Q: The target is thioredoxin from an unclassified Pseudomonas.

Target sequence: MPLIPVHGLSDLRELLESTRRQHPSLLLVGSQQWPPCVELQPKIALLATVLPEIRFYAFNVDDYEEDFLHIPLMELFSARQIKYLPSQVLLPCNGEARVISTANVQEIEQELADMH

Starting antibody Fv, with heavy (HC) and light (LC) chains each numbered sequentially: VH: DVQLQESGPSLVKPSQTLSLTCSVTGDSIEFNPWSWIRKFPGNRLEYMGYVQDEEHLFYNPSLKSRISITRDTSKNQYYLDLNSVTTEDTATYYCANAHLKYWGQGTLVTVSA VL: DIVLTQSPATLSVTPGNSVSLSCRASQSISNHLHWYQQKSHESPRLLIKFASTLLSGIPSRFSGSGSGTDFTLSINSVETEDFGMYFCQQGLKLPRTFGGGTKLEIK

Predicted starting complex, target first:
Amino acid sequence: MPLIPVHGLSDLRELLESTRRQHPSLLLVGSQQWPPCVELQPKIALLATVLPEIRFYAFNVDDYEEDFLHIPLMELFSARQIKYLPSQVLLPCNGEARVISTANVQEIEQELADMH
Amino acid sequence: DVQLQESGPSLVKPSQTLSLTCSVTGDSIEFNPWSWIRKFPGNRLEYMGYVQDEEHLFYNPSLKSRISITRDTSKNQYYLDLNSVTTEDTATYYCANAHLKYWGQGTLVTVSA
Amino acid sequence: DIVLTQSPATLSVTPGNSVSLSCRASQSISNHLHWYQQKSHESPRLLIKFASTLLSGIPSRFSGSGSGTDFTLSINSVETEDFGMYFCQQGLKLPRTFGGGTKLEIK
């Protein structure tokens, strides 16, 4: 199952700010130009195939590379504590988004198992 | 517009520590990794590593434990320390962003007695 | 580390002619191969990302191709401003690594 791409800041903001969701979800924030992100992505894609109850989203910061400093994006990231690439945002069915920042797929899998 | 500028000594004696500063304008260094690269005589480029913070960093194993990359977000600067240098560390040193699109102008550091 | 081997080391060309530069990786890097130009006294300039995607502001006479282990940078109708060094760089695994370069010089 491919990761569902998130395009644009409006959709990203809505995803991050909602506190009630139909499915537990994970948002992967990364770049195709950053090796830790590139190494992690196929592992997350595999994880998505074995956890069909979870919605997997991807947001690629490369879409904003033309303005290296994209102020609205950086403000949203700061407000949500998205400080590192790659980052994973846990989106429970009920509750606030929670950020983890790791390249270790086993840690991500454990966090997903603990999410309700 | 992102700009990076290296600064530091141009001459370092063997066994000393090479210390360089990268000053960044047009972007905050708080949220992205920032890299050091060097180019040896003969046009060989080597990726030295990056820093984002003390828990999110990478050092090229070729530099063993001689390298340290640190940052000061209040000054929007990050730093390279390379210990126990030899003449083989003579190179032009570049700072660059995470994706290696924006580079500093480079600073030649010569290691000589 | 992933080794990138560039060939030829030096390529002499008369302006107006076309050239191709080769980069070969020691293991598959999919499309994570990027091309740089470096002129004398300048910093490296990113030309092409992901094997074939031309950066904004780079002339259309530059193109890239390849995937896996074999990659090519092509310059159609070389202009005098194109002379200098060309490097490939892989962005799949740390450490990032560079090829040894191809010097493009006037014939």
């Amino acid at each position: 199952m491919p990761l569902i791409p998130v395009h644009g800041l409006s959709d990203l903001r809505e995803l991050l700010e909602s506190t009630r969701r139909q499915h537990p979800s994970l948002l992967l924030v990364g770049s195709q130009q950053w090796p830790p992100c590139v190494e992690l992505q196929p592992k997350i894609a595999l994880l998505a195939t074995v956890l069909p109850e979870i919605r997997f989203y991807a947001f690629n910061v490369d879409d904003y590379e033309e303005d290296f400093l994209h102020i609205p994006l950086m403000e949203l990231f700061s407000a949500r504590q998205i400080k590192y690439l790659p980052s994973q945002v846990l989106l429970p069915c009920n509750g606030e988004a929670r950020v983890i920042s790791t390249a270790n797929v086993q840690e991500i899998e454990q966090e997903l198992a603990d999410m309700h | 517009d992102v700009q990076l500028q290296e600064s530091g000594p141009s001459l370092v004696k063997p066994s000393q520590t090479l210390s360089l500063t990268c000053s960044v304008t047009g972007d905050s260094i708080e949220f992205n990794p920032w890299s050091w690269i060097r180019k040896f005589p003969g046009n060989r480029l080597e990726y030295m590593g990056y820093v984002q913070d003390e828990e999110h960093l990478f050092y090229n194993p070729s530099l063993k434990s001689r390298i340290s990359i640190t940052r000061d977000t209040s000054k929007n600067q990050y730093y390279l320390d390379l210990n126990s240098v030899t003449t083989e560390d003579t190179a032009t040193y570049y700072c660059a962003n995470a994706h290696l699109k924006y580079w500093g102008q480079g600073t030649l550091v010569t290691v000589s007695a | 580390d992933i080794v990138l081997t560039q060939s030829p080391a030096t390529l002499s060309v008369t302006p107006g002619n076309s050239v191709s530069l080769s980069c070969r990786a020691s293991q598959s890097i999919s499309n994570h191969l990027h091309w740089y130009q470096q002129k004398s006294h300048e910093s490296p300039r990113l030309l092409i990302k992901f094997a074939s995607t031309l950066l904004s502001g780079i002339p259309s006479r530059f193109s890239g191709s390849g995937s896996g282990t074999d990659f090519t940078l092509s310059i159609n109708s070389v202009e005098t401003e194109d002379f200098g060094m060309y490097f490939c760089q892989q962005g799949l695994k740390l450490p990032r690594t560079f090829g040894g370069g191809t010097k493009l010089e006037i014939k």

Every structure and outcome here is a computed prediction, with nothing measured in a laboratory.

The first candidate is LC Gly91Arg, in CDR-L3. What does the glycine touch, and what happens?

A: The starting design, our initial template, has no reliable placement on the target, so no contacts can be assigned. With arginine, predicted affinity falls, and the placement stays uncertain.

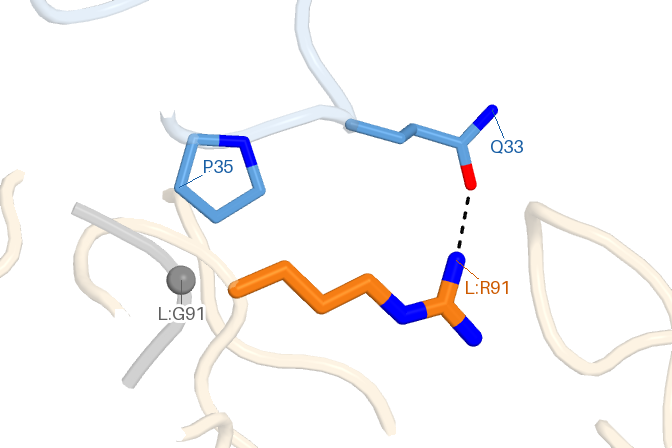
LC Gly91Arg is shown with target Gln33 and Pro35, with the old residue gray, the new one orange and the target blue. Dashes in these pictures mark polar contacts in a single prediction; a bond that most other predictions lack is treated as absent in the text.

Q: What about HC Tyr50Phe, in CDR-H2?

A: The tyrosine's partners are likewise unknown. The candidate ranks about the same, so the template stays. Removing the hydroxyl while keeping the ring does not settle the binding position.

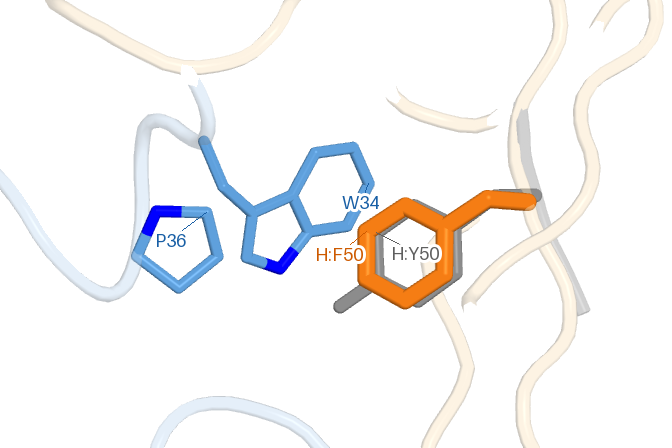
HC Tyr50Phe is shown with target Trp34 and Pro36.

Q: And HC His56Val, in the same loop?

A: The histidine has no dependable contacts. The result is a predicted loss. Valine is short, branched and nonpolar, but with the complex unresolved, none of those properties can be singled out.

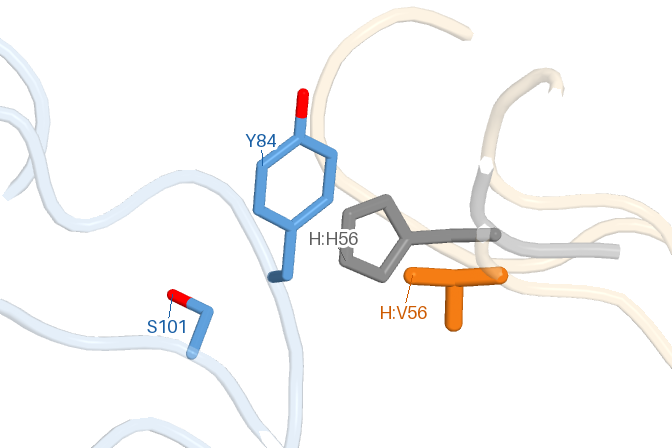
HC His56Val appears with target Tyr84 and Ser101.

Q: How does LC Phe50Tyr fare, in CDR-L2?

A: What the phenylalanine touches is unclear. The modelled interface deteriorates when it gains a hydroxyl, and no trustworthy structure shows why.

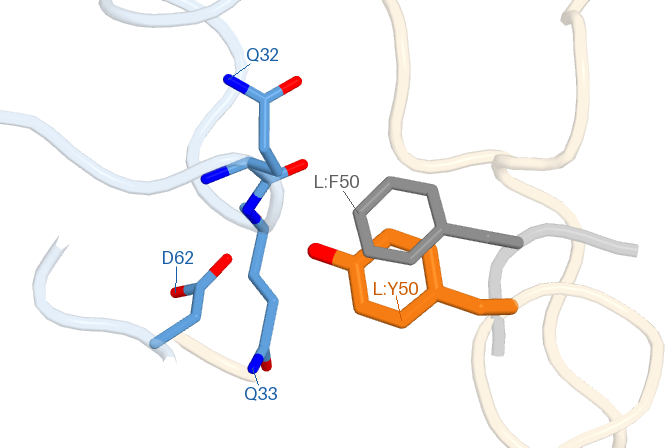
LC Phe50Tyr is drawn with target Gln32, Gln33 and Asp62.

Q: What does HC Tyr50Lys do?

A: It swaps a ring with no established partners for a flexible, positively charged chain. This ranks worse, and the antibody's position remains in doubt.

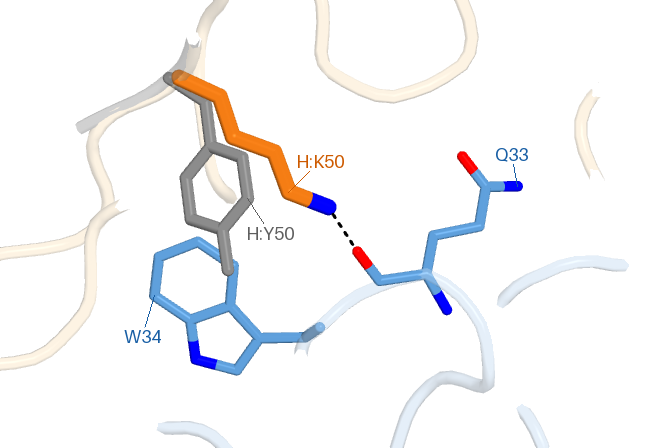
HC Tyr50Lys is shown with target Gln33 and Trp34, with the old binder laid onto the new pose.

Q: And HC Tyr50Arg?

A: The same tyrosine gives way to another cation, and predicted affinity falls. Contacts remain uncertain, though together with lysine this suggests that positive charge is a poor substitute for the ring.

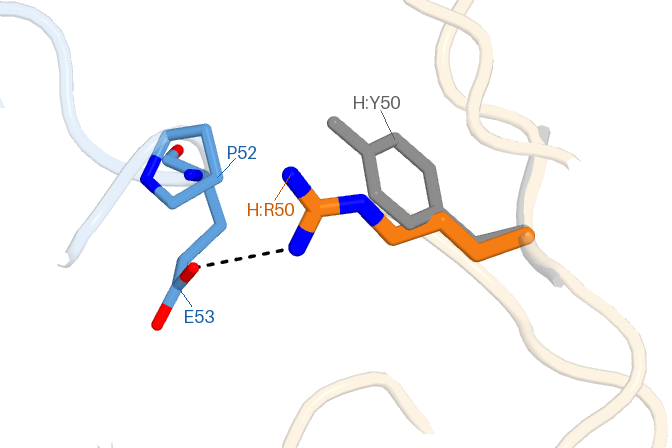
HC Tyr50Arg is shown with target Pro52 and Glu53, with the old binder laid onto the new pose.

Q: What comes of LC Gly91Asp?

A: The glycine, its surroundings still unknown, becomes a short acid. That brings a predicted loss and no clear docking. Since both charges fare poorly, the loop may need glycine's small size or flexibility.

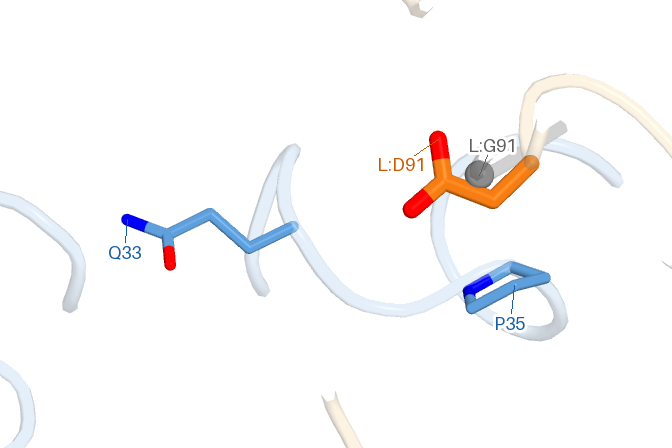
LC Gly91Asp appears with target Gln33 and Pro35.

Q: How about HC Tyr50Trp?

A: A larger ring system replaces the unplaced tyrosine. The modelled interface deteriorates, again without dependable contacts. Being aromatic seems insufficient here, and size or shape may matter too.

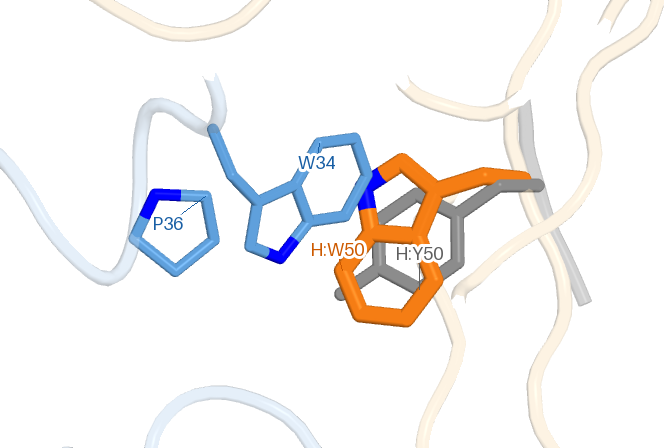
HC Tyr50Trp is drawn with target Trp34 and Pro36.

Q: What happens with HC Gln52Asp, in CDR-H2?

A: The glutamine has no assignable partners in this template. Aspartate ranks worse. It is shorter, charged and lacks the amide's hydrogen-bond donor, but the uncertain structure cannot say which matters.

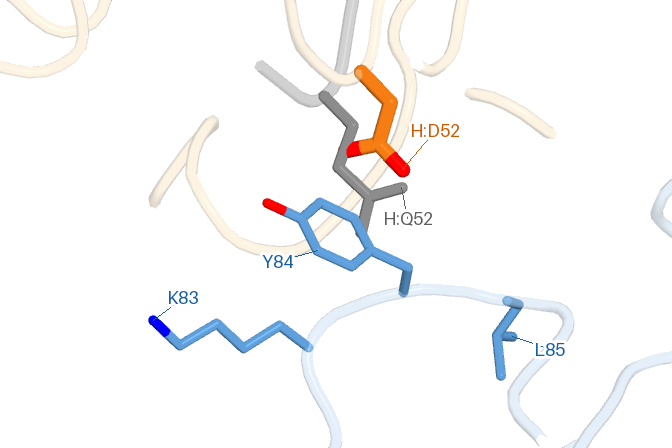
HC Gln52Asp is shown with target Lys83, Tyr84 and Leu85.

Q: And LC His32Trp, in CDR-L1?

A: This histidine's contacts are undetermined. Predicted affinity drops with tryptophan. The extra bulk might be awkward, though no credible complex emerges to show it.

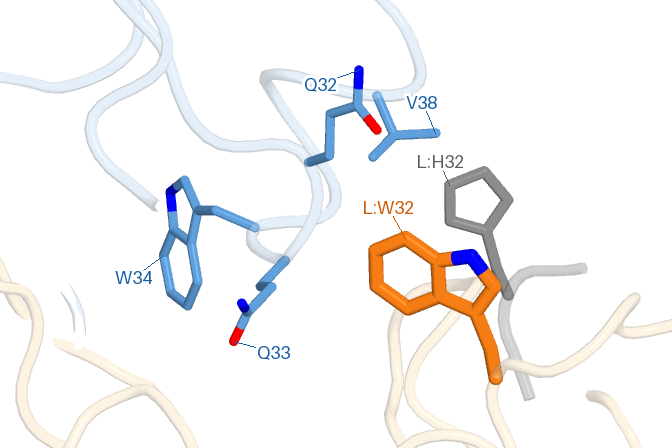
LC His32Trp appears with target Gln32, Gln33, Trp34 and Val38.

Q: What does HC Pro33Leu do, in CDR-H1?

A: The proline cannot be located against the target. Replacing it gives a predicted loss, with docking still unsettled. Proline restricts the backbone, so leucine may loosen a useful loop shape.

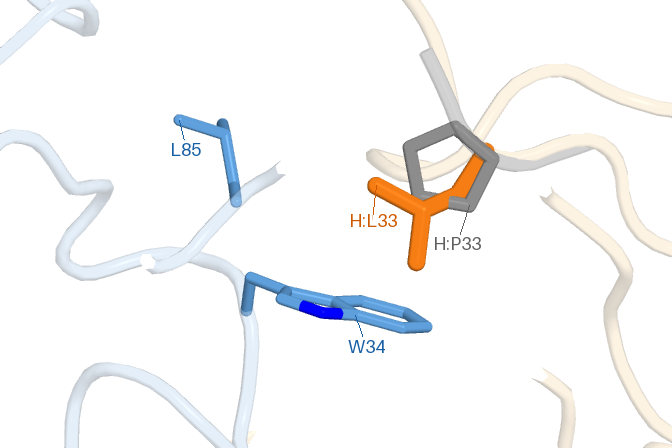
HC Pro33Leu is drawn with target Trp34 and Leu85.

Q: How does LC Phe50Lys turn out?

A: A charged chain replaces the phenylalanine, whose partners remain unknown. The candidate ranks worse and yields no firm contacts. Both alternatives add polarity, so a plain hydrophobic ring may suit this spot.

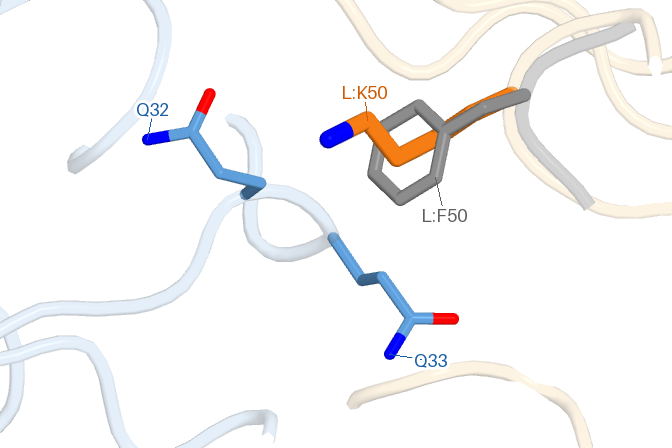
LC Phe50Lys is shown with target Gln32 and Gln33.

Q: And HC Tyr50Leu?

A: The tyrosine, still without defined contacts, becomes aliphatic. The modelled interface deteriorates and its geometry stays doubtful. Only phenylalanine has matched tyrosine, which points to a preference for a single six-membered ring.

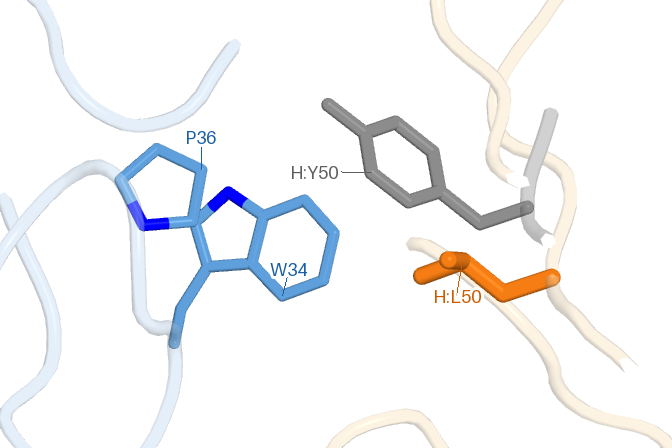
HC Tyr50Leu appears with target Trp34 and Pro36.

Q: What about HC His56Arg?

A: The histidine has no dependable contacts. With arginine, predicted affinity rises sharply, and this candidate becomes the template. The complex is now well defined: HC Arg56 rests against target Tyr84 and hydrogen-bonds to the backbone of target Ser101. Its long chain and flat guanidinium group probably let it do both at once, which neither histidine nor valine appears to manage.

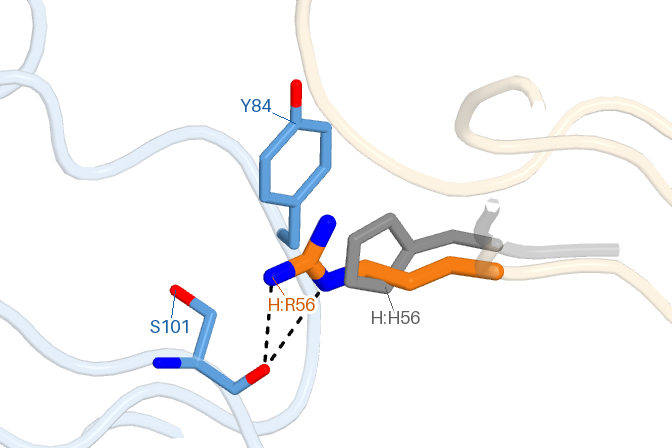
HC His56Arg is drawn with target Tyr84 and Ser101.

Q: What does LC Leu92Lys do, in CDR-L3?

A: The leucine only grazes target Pro35 and Val38. The edit brings a predicted gain and is carried into the template. Lysine brushes the same two residues just as lightly, while LC His32 picks up packing against target Gln32. The lysine's own contacts don't explain the gain. A shift in the neighbouring loop may contribute, or a charged side chain may suit a position with so little packing.

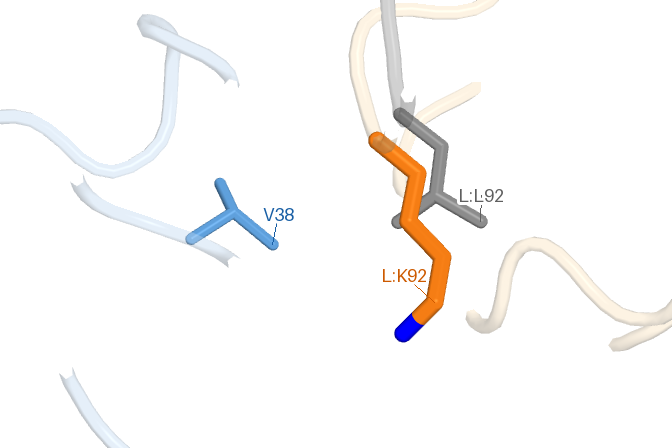
LC Leu92Lys is shown with target Val38.

Q: How does HC Arg56Gln fare?

A: The arginine lies against target Tyr84 and bonds to the Ser101 backbone. Replacing it causes a large predicted loss, so the template keeps arginine. The antibody no longer has a reliable placement. Glutamine can donate hydrogen bonds too, so arginine's reach, charge or broad flat tip is probably what counts.

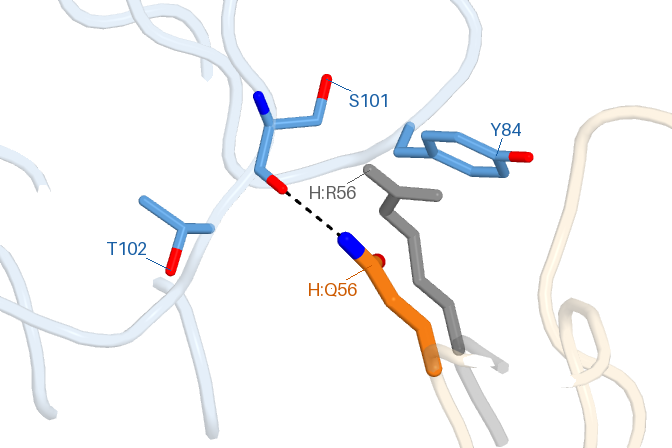
HC Arg56Gln appears with target Tyr84, Ser101 and Thr102.

Q: And HC Phe31Leu, in CDR-H1?

A: The phenylalanine nestles against target Met74, Phe77, Ser78, Ile82 and Lys83. The candidate ranks far worse and is dropped. Leucine makes only glancing contact with Met74 and Lys83. HC Glu30 also loses its packing and salt bridge with target Lys83, and HC Asn32 loses its backbone hydrogen bond to that residue. A new bond from HC His99 to the target Gln33 backbone does not compensate. The ring likely fills this largely hydrophobic patch and holds the surrounding loop in place.

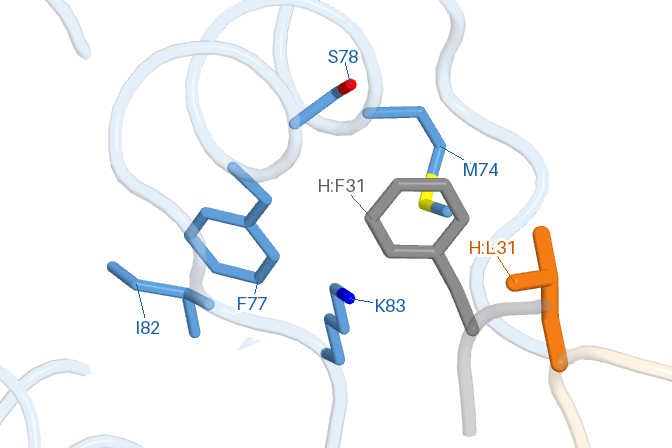
HC Phe31Leu is drawn with target Met74, Phe77, Ser78, Ile82 and Lys83.

Q: What comes of LC His32Tyr?

A: In the current template, the histidine hydrogen-bonds to the backbone of target Gln32 and packs against Gln32 and Val38. The modelled interface improves, and the edit is kept. Tyrosine stays against Val38 and now hydrogen-bonds to the Gln32 side chain, though it no longer packs on that residue. Its hydroxyl-tipped ring may fit this mixed polar and nonpolar site better. Tryptophan's earlier loss argues against bulk alone, but it arose on a different template.

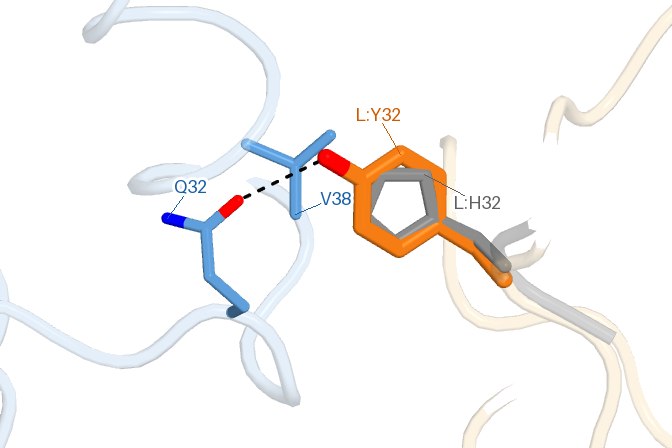
LC His32Tyr is shown with target Gln32 and Val38.

Q: Which design is best overall?

A: The one carrying HC His56Arg, LC Leu92Lys and LC His32Tyr. It ranks far better than the start, and its interface is predicted with confidence.

Final sequence: VH: DVQLQESGPSLVKPSQTLSLTCSVTGDSIEFNPWSWIRKFPGNRLEYMGYVQDEERLFYNPSLKSRISITRDTSKNQYYLDLNSVTTEDTATYYCANAHLKYWGQGTLVTVSA VL: DIVLTQSPATLSVTPGNSVSLSCRASQSISNYLHWYQQKSHESPRLLIKFASTLLSGIPSRFSGSGSGTDFTLSINSVETEDFGMYFCQQGKKLPRTFGGGTKLEIK

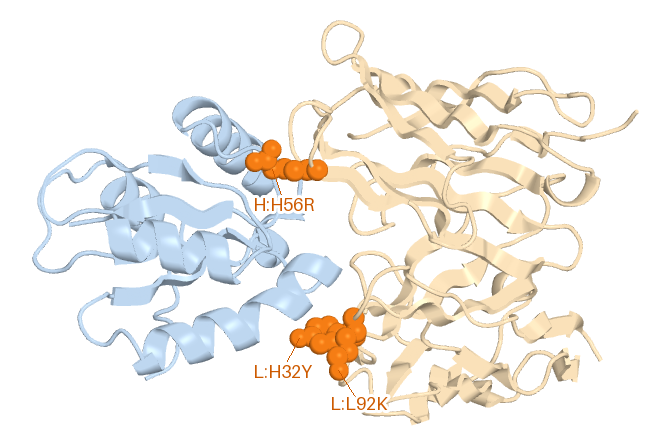
The whole final complex is shown with the target pale blue, the binder pale orange and the side chains that differ from the start as orange spheres.

Q: What does this target want from a binder?

A: The predictions most clearly favor two anchors. One is arginine at HC 56, reaching target Tyr84 and the Ser101 backbone. The other is phenylalanine at HC 31, filling the patch around target Met74, Phe77 and Ile82, with HC Glu30 and Asn32 holding target Lys83 alongside. In the light chain, they favor tyrosine at LC 32, against target Gln32 and Val38, and lysine over leucine at LC 92.

The final model also surrounds target Trp34 with HC Pro33, Tyr50 and Ala98 and LC Arg96. HC Gln52 packs on target Tyr84 and bonds to the Leu85 backbone, LC Phe50 lies against target Gln32 and Gln33, and LC Lys49 forms a salt bridge with target Glu65. The predictions favor keeping proline at HC 33, a tyrosine-sized ring at HC 50, glutamine at HC 52, phenylalanine at LC 50 and glycine at LC 91. Those preferences are less certain, because they come from candidates with no reliable placement.

Above all, the predictions argue against shortening either anchor. More tentatively, they disfavor charged replacements at HC 50, LC 50 and LC 91, and tryptophan at HC 50 or LC 32.